Interviewer: The target is an Activator of Hsp90 ATPase homologue 1/2-like C-terminal domain-containing protein from an Acidimicrobiia bacterium.

Its sequence: MDEYGNVSWKEDRATVHFERWIDAAIDAVWEAISTDDGLEKWLAPAKVNLVPNGEVNVDFGEEGLAGGAIIELVPGQVLEYNWGFPGEPDSILRIELEAHSGGGTTLRLDHSLVPADQAVGYGAGWHAHIDQLVEVVTGRDVSDWYERFSELLPHYKGAA

The starting 68-residue minibinder: DEERRRRRAAGFRIQRFISKILANSDGDFDEDELREVLRKNGEDAVEMLVRLFERNGLDPDIVLRAAR

Predicted starting complex, target first:
């Protein structure tokens, strides 16, 4: 799906923003973003302690753990947590869900305080992961992240 | 499975690496870093980086030479 995100730069940091309508119930989308099993299907192996002082850790193997402490949790609607990663300044990942009156779910993803030189990569990378998320929750064949990332990267390079 | 996990980790390393290269206006990058990316991510990384370099106006032969 080619619903491109928006990347905005301020000084040495950036924000990557996506908004997607998803033809799935909000509970299904919430489970996909907030549980170990859910995250593994579209992102990476993860461990989620879903409580106000909990944390989210996403396991990129030899690259290390991404994630960190939960900043805001509104069950079923908002999950915001630190996105730490070795060799990268701390950033913030926020996902908001809203049920549509006509059906489906609007997902808004904001990755803020991203290092400026990682904004293009995170833009294309999140786009490819969000495509997989949508495919998982709507019961479609799941695309290959590598292929999608490669197709998308020139778009996000051009936005820079 | 374990192979799928490795591919996801490799993808994230490649994402971070290529993003830094594309942020440099002159396209400079650390060849030792490229070799480390290739060494840690295996054979799938070579094909992936070649495609990424081609699609983004970079010389893919640099990847092939570093992979030797």
């Amino acid at each position: 799906m080619d619903e491109y995100g928006n990347v905005s730069w301020k000084e040495d940091r950036a924000t990557v923003h996506f908004e997607r309508w998803i033809d799935a119930a909000i509970d299904a989308v919430w489970e996909a973003i907030s549980t170990d099993d859910g995250l593994e299907k579209w992102l990476a192996p993860a461990k989620v302690n879903l409580v106000p002082n909990g944390e989210v850790n996403v396991d990129f193997g030899e690259e290390g753990l991404a994630g960190g402490a939960i900043i805001e949790l509104v069950p079923g609607q908002v999950l915001e947590y630190n996105w730490g990663f070795p060799g990268e300044p701390d950033s913030i990942l926020r996902i908001e869900l809203e049920a549509h009156s006509g059906g489906g779910t609007t997902l808004r993803l904001d990755h803020s305080l991203v290092p400026a030189d990682q904004a293009v990569g995170y833009g294309a990378g999140w786009h490819a992961h969000i495509d997989q998320l949508v495919e998982v929750v709507t019961g479609r064949d799941v695309s290959d992240w590598y292929e999608r990332f490669s197709e998308l990267l020139p778009h996000y390079k051009g936005a820079a | 499975d374990e192979e799928r996990r490795r591919r996801r980790a490799a993808g994230f390393r490649i994402q971070r690496f290529i993003s830094k290269i594309l942020a440099n206006s002159d396209g400079d990058f650390d060849e030792d870093e490229l070799r480390e990316v290739l060494r840690k991510n295996g054979e799938d990384a070579v094909e992936m980086l070649v495609r990424l370099f081609e699609r983004n106006g970079l010389d893919p032969d640099i990847v092939l030479r570093a992979a030797r």

How does it sit?

Designer: The binder's first helix runs from target Phe60 and Phe85 past Gly121 to Phe149 and Leu153. Its third helix lies along the target's Tyr146 to Lys157. All structures and binding outcomes here are computed, not measured.

Interviewer: How does the M48I candidate rank against the starting design?

Designer: Level, in the predictions. Both side chains rest against target Tyr146 from the third helix, so methionine seems to offer nothing special. We keep the start.

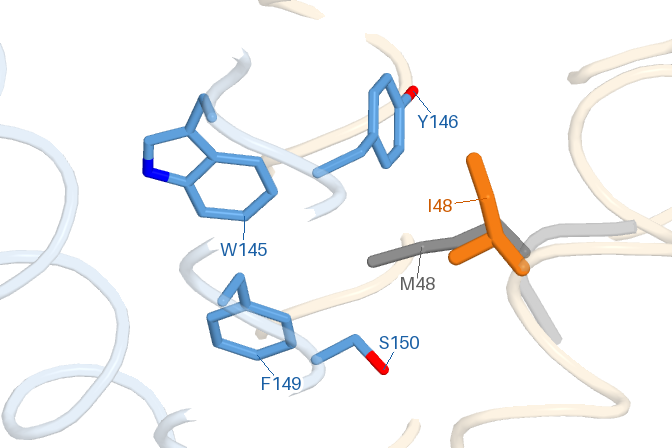
M48I near target Tyr146 and Phe149, with the old side chain gray, the new one orange and target residues blue. Dashes in these pictures mark polar contacts in a single prediction; some don't hold up in repeat predictions, and the text doesn't count them.

Interviewer: If I order R16Y, should it bind better or worse?

Designer: Worse, as modelled. Binder Arg16 touches target Phe85 and forms a salt bridge with Glu88. Tyrosine keeps the backbone hydrogen bond to target Gln118 but loses both of those, suggesting positive charge matters here.

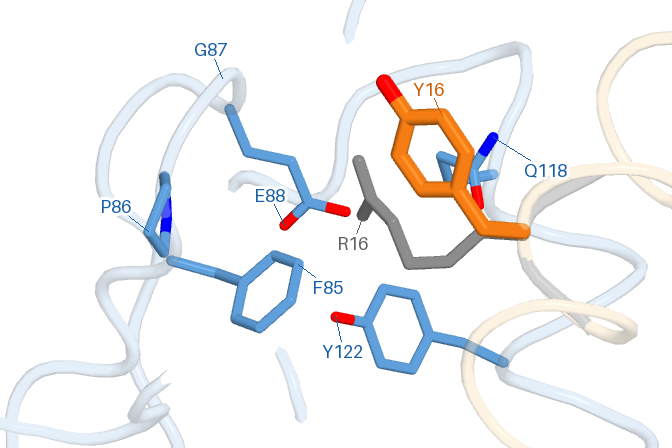
R16Y beside target Phe85, Glu88 and Gln118.

Interviewer: Is I18W likely to gain or lose affinity?

Designer: Likely to lose a great deal. Binder Ile18 nestles against target Phe149 and Leu153; tryptophan retains only Leu153. Binder Arg16 also leaves target Gln118, so the bulky ring may displace the helix.

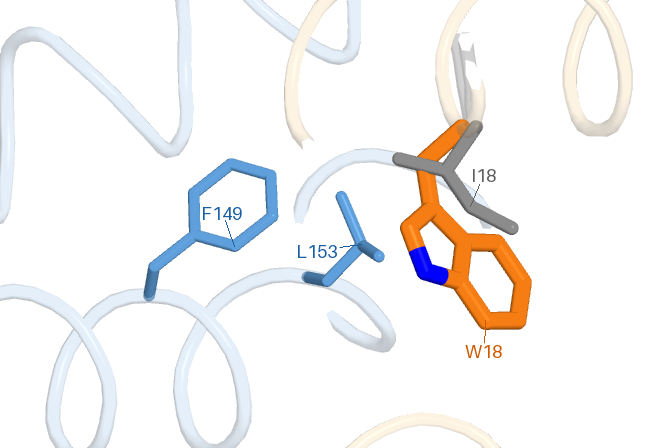
I18W beside target Phe149 and Leu153.

Interviewer: Where does L22N rank?

Designer: Below the running best, by prediction. Binder position 22 trades target Leu153 for Val120 while keeping Lys157. A polar amide is probably poor cover for that hydrophobic patch.

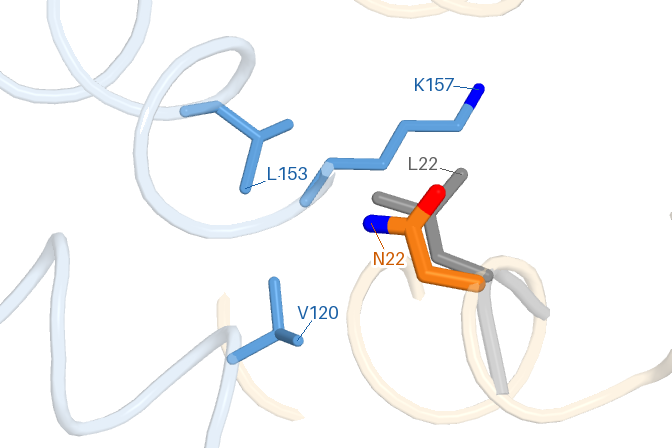
L22N among target Val120, Leu153 and Lys157.

Interviewer: Would F12Y with I18V bind better or worse?

Designer: Predicted binding drops. Binder Tyr12 keeps the aromatic contacts with target Phe60, Phe85 and Tyr122, adding a hydrogen bond to Tyr122. The shorter Val18 misses target Phe149, a plausible cost, though neither substitution is isolated.

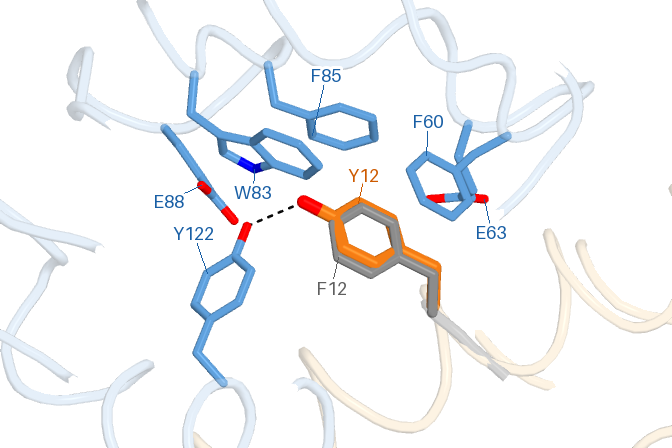
F12Y among target Phe60, Phe85 and Tyr122.

Interviewer: Does Q15E gain or lose affinity?

Designer: It is expected to lose heavily, with no reliable bound arrangement. Binder Gln15 lies against target Gly121 and Phe149, where burying a negative charge is probably costly.

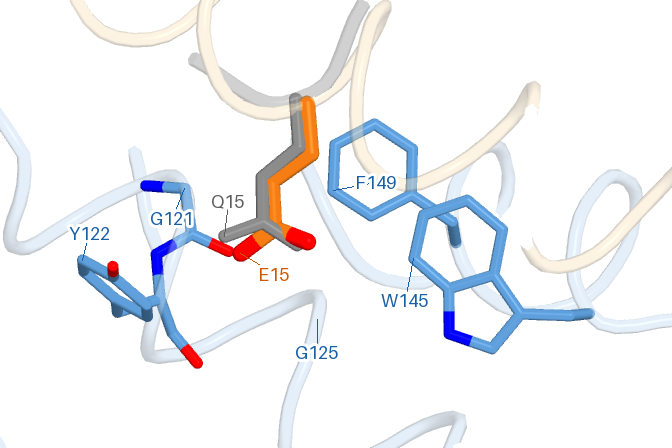
Q15E near target Gly121, Tyr122 and Phe149.

Interviewer: How would you place A9L with F12L?

Designer: Below the running best in the modelling. Binder Leu9 adds target Gly61 to its Phe60 contact, but Leu12 falls short of target Tyr122. Leucine may underfill the aromatic pocket, although either substitution could be responsible.

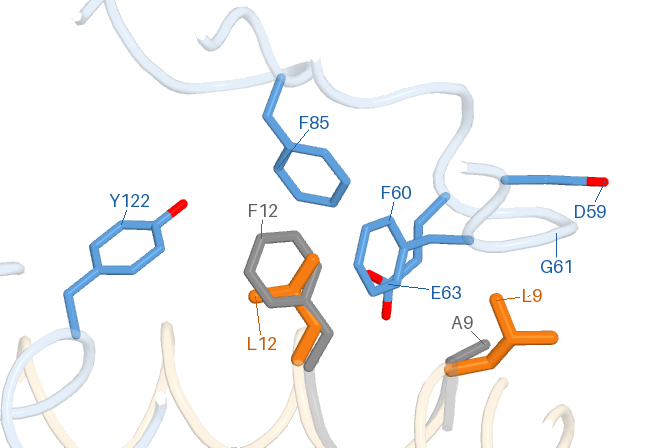
F12L and A9L near target Phe60, Gly61, Phe85 and Tyr122.

Interviewer: Is R8F with R13I a better order?

Designer: Its predicted binding is about the same. Binder Phe8 gives up a hydrogen bond to the target's Glu40 backbone but reaches Val58, Phe60 and His129. Binder Ile13 loses the salt bridge to target Glu63, which binder Lys40 takes up. Gains and losses may cancel.

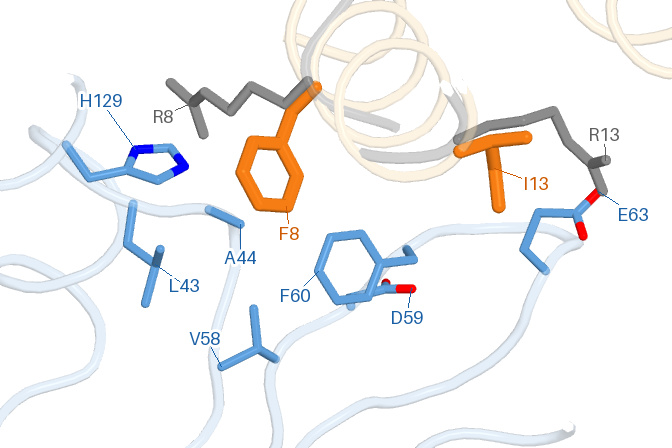
R8F and R13I near target Val58, Phe60, Glu63 and His129.

Interviewer: What happens to affinity with R8Y and N56W?

Designer: It probably falls sharply. Binder Tyr8 preserves arginine's contacts, while Trp56 loses target Leu153 and the backbone hydrogen bond to Lys157. Binder Ile18 and Leu52 both leave target Phe149. I suspect the tryptophan's bulk, but the pair can't be separated.

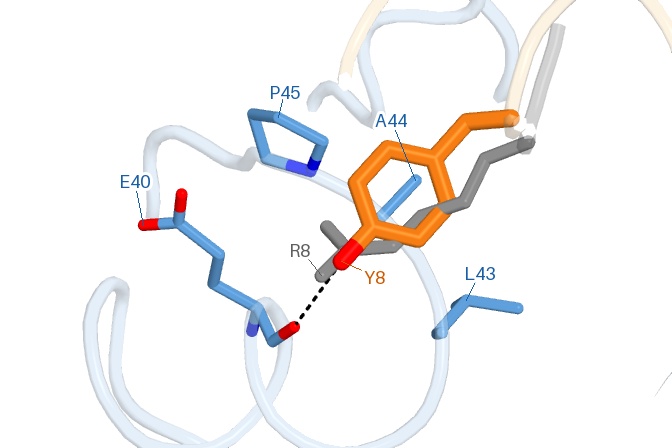
R8Y beside target Glu40, Leu43, Ala44 and Pro45.

Interviewer: Where does F12L with L22K rank?

Designer: Far below the running best, and the prediction finds no dependable placement. Shrinking the binder's aromatic anchor and putting a charge beside target Leu153 and Lys157 could each hurt.

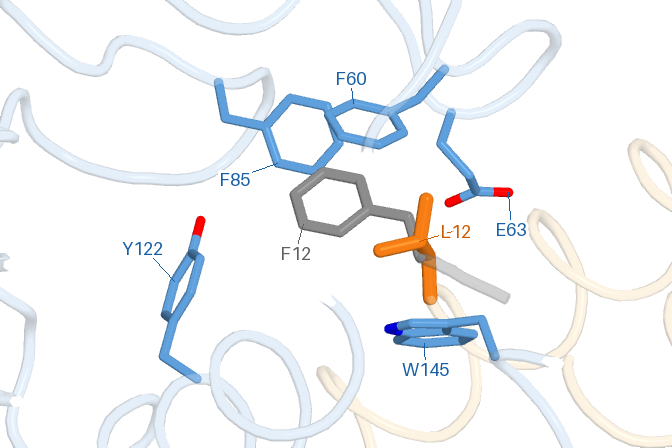
F12L near target Phe60, Phe85 and Tyr122.

Interviewer: Should F12W bind better or worse?

Designer: Neither; it is predicted to be about the same. Tryptophan keeps phenylalanine's partners and also reaches target Glu63 and Trp83. The pocket apparently accepts a larger ring without rewarding it.

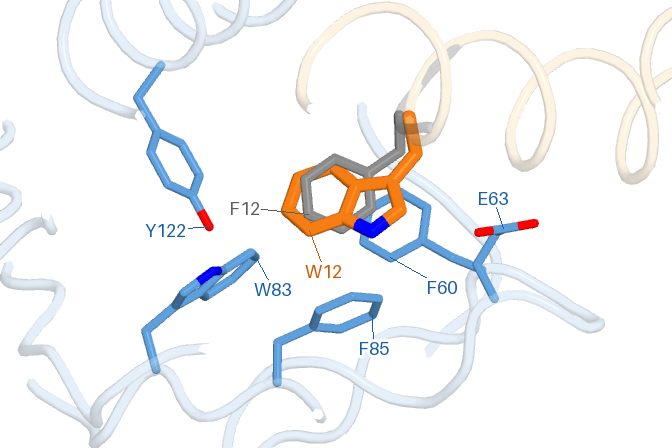
F12W among target Phe60, Glu63, Trp83, Phe85 and Tyr122.

Interviewer: Would M48A with L52I gain or lose?

Designer: Affinity probably holds. Binder Ala48 still touches target Tyr146, and Ile52 keeps target Phe149 and Ser150. Position 48 seems not to need a long side chain.

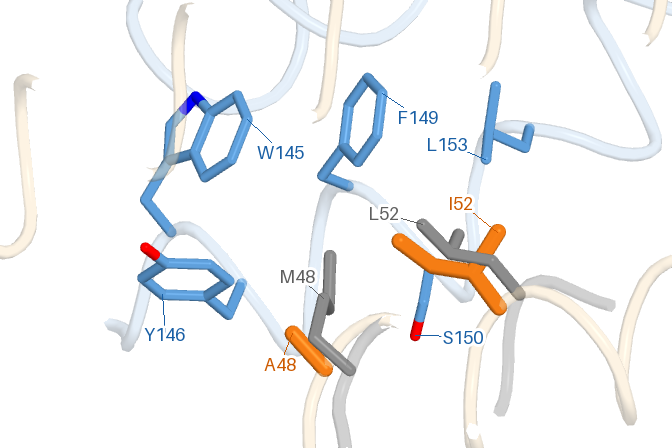
L52I and M48A near target Tyr146, Phe149 and Ser150.

Interviewer: How does S19G with R55A compare?

Designer: It is predicted to rank lower. Binder Ser19 hydrogen-bonds to the target backbone at Asp117 and Gly121, and binder Arg55 to target Ser150. The small replacements lose these bonds and only graze the surface. Either loss could matter, and glycine may also loosen the helix.

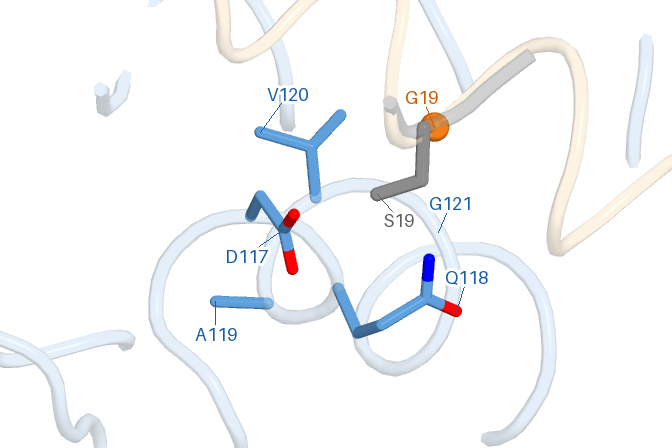
S19G beside target Asp117, Gln118 and Gly121.

Interviewer: If I order R8I with M48P, what should I expect?

Designer: Better binding, by prediction. Binder Ile8 drops target Glu40 and Leu43, keeps Ala44 and gains Phe60. Binder Pro48 stays against target Tyr146 and adds a backbone hydrogen bond to it, as binder Arg7 loses its own. Binder Leu52 also gains target Leu153. Closer hydrophobic packing may explain it, but neither substitution earns the credit alone. Both carry forward as the running best.

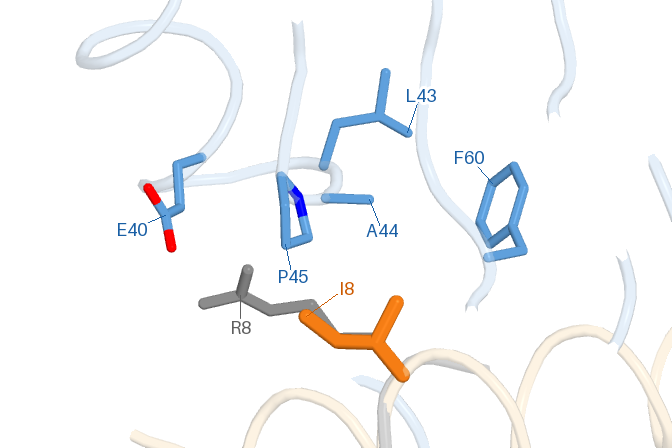
R8I near target Glu40, Leu43, Ala44 and Phe60.

Interviewer: On that background, do S19M and N56E gain or lose affinity?

Designer: A large loss is expected, and no convincing complex emerges. Methionine may be too big for serine's place against the target backbone, and glutamate brings charge beside target Leu153. Their shares are unknown.

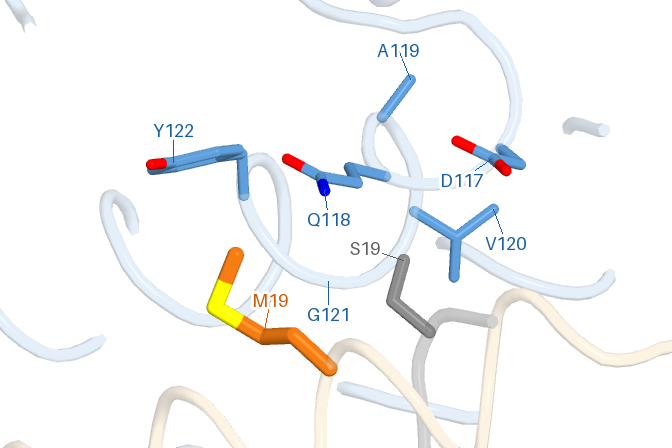
S19M near target Asp117, Gln118 and Gly121.

Interviewer: Where does F12L with K40N rank?

Designer: Far below the running best, as computed. Binder Leu12 again misses target Tyr122, and Asn40, on the second helix, loses lysine's salt bridge to target Glu63. Every Leu12 candidate so far fares poorly, though always alongside another substitution.

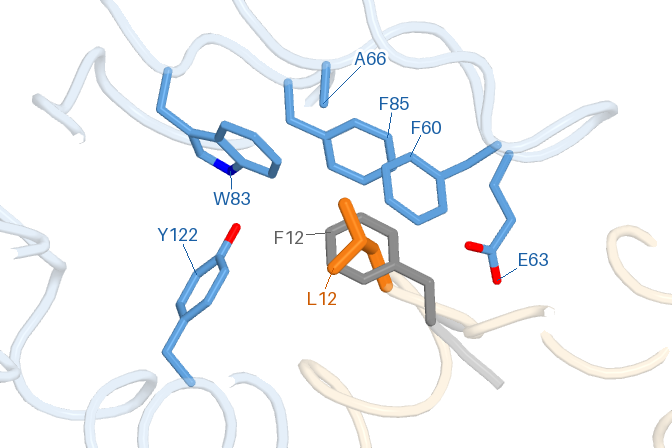
F12L near target Phe60, Glu63, Phe85 and Tyr122.

Interviewer: Would Q15R with G57Y bind better or worse?

Designer: Worse, the predictions say. Binder Arg15 adds a salt bridge to target Glu88 and a hydrogen bond to Gln118, while loop residue 57 only brushes target Lys157 either way. Those contacts don't explain the drop, but binder Phe12 loses target Tyr122, which Arg15 now touches, so crowding is possible.

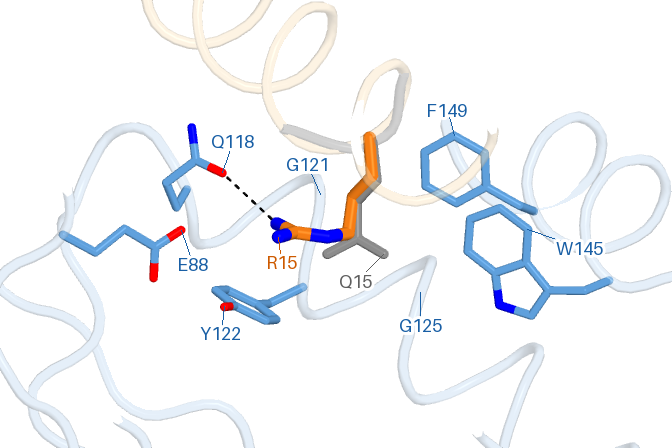
Q15R among target Glu88, Gln118, Tyr122 and Phe149.

Interviewer: Is N56M likely to gain or lose affinity?

Designer: Likely to gain. Binder position 56 gives up its backbone hydrogen bond to target Lys157, but methionine lies across Leu153, Pro154 and Lys157. A flexible, nonpolar chain seems to suit this patch, whereas the candidates with tryptophan or glutamate here do badly. It joins the running best.

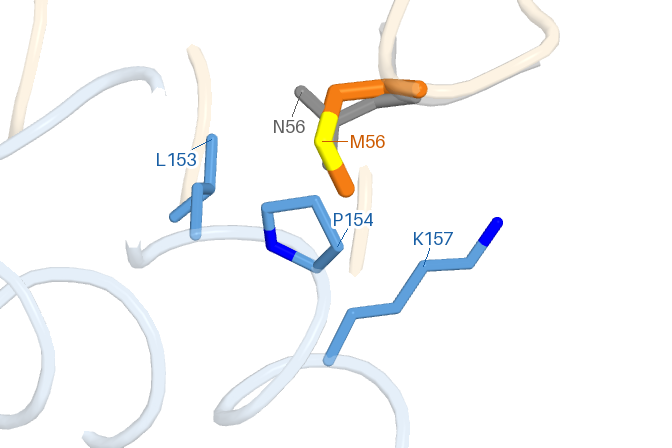
N56M against target Leu153, Pro154 and Lys157.

Interviewer: Which design comes out best overall?

Designer: The one carrying R8I, M48P and N56M. It has a confidently modelled interface and is predicted to bind better than the start.

Its sequence: DEERRRRIAAGFRIQRFISKILANSDGDFDEDELREVLRKNGEDAVEPLVRLFERMGLDPDIVLRAAR

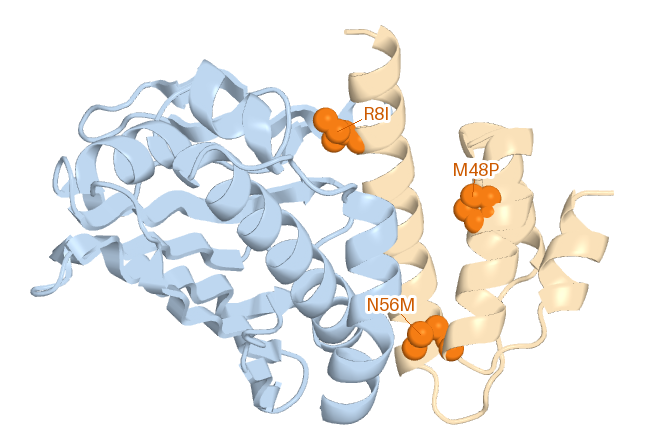
The final complex, with the target pale blue, the binder pale orange and side chains that differ from the start as orange spheres.

Interviewer: What does this target want from a binder?

Designer: The predictions favor hydrophobic anchors at both ends of the interface. Binder position 12 wants phenylalanine or tryptophan among target Phe60, Phe85 and Tyr122. Binder Ile18, Leu22, Leu52 and Met56 cover the patch around target Phe149, Leu153 and Pro154. Between those ends, keep the binder's neutral Gln15, small hydrogen-bonding Ser19, and Arg16 facing target Glu88. Binder positions 8 and 48 look more permissive, with isoleucine and proline favored as a pair.

Avoid glutamate at binder position 15, tyrosine at 16, tryptophan at 18 and asparagine at 22. On weaker evidence from paired substitutions, also avoid leucine at 12, arginine at 15, valine at 18, glycine or methionine at 19, and tryptophan or glutamate at 56. Extra contacts alone don't ensure better predicted binding, especially if an existing anchor slips.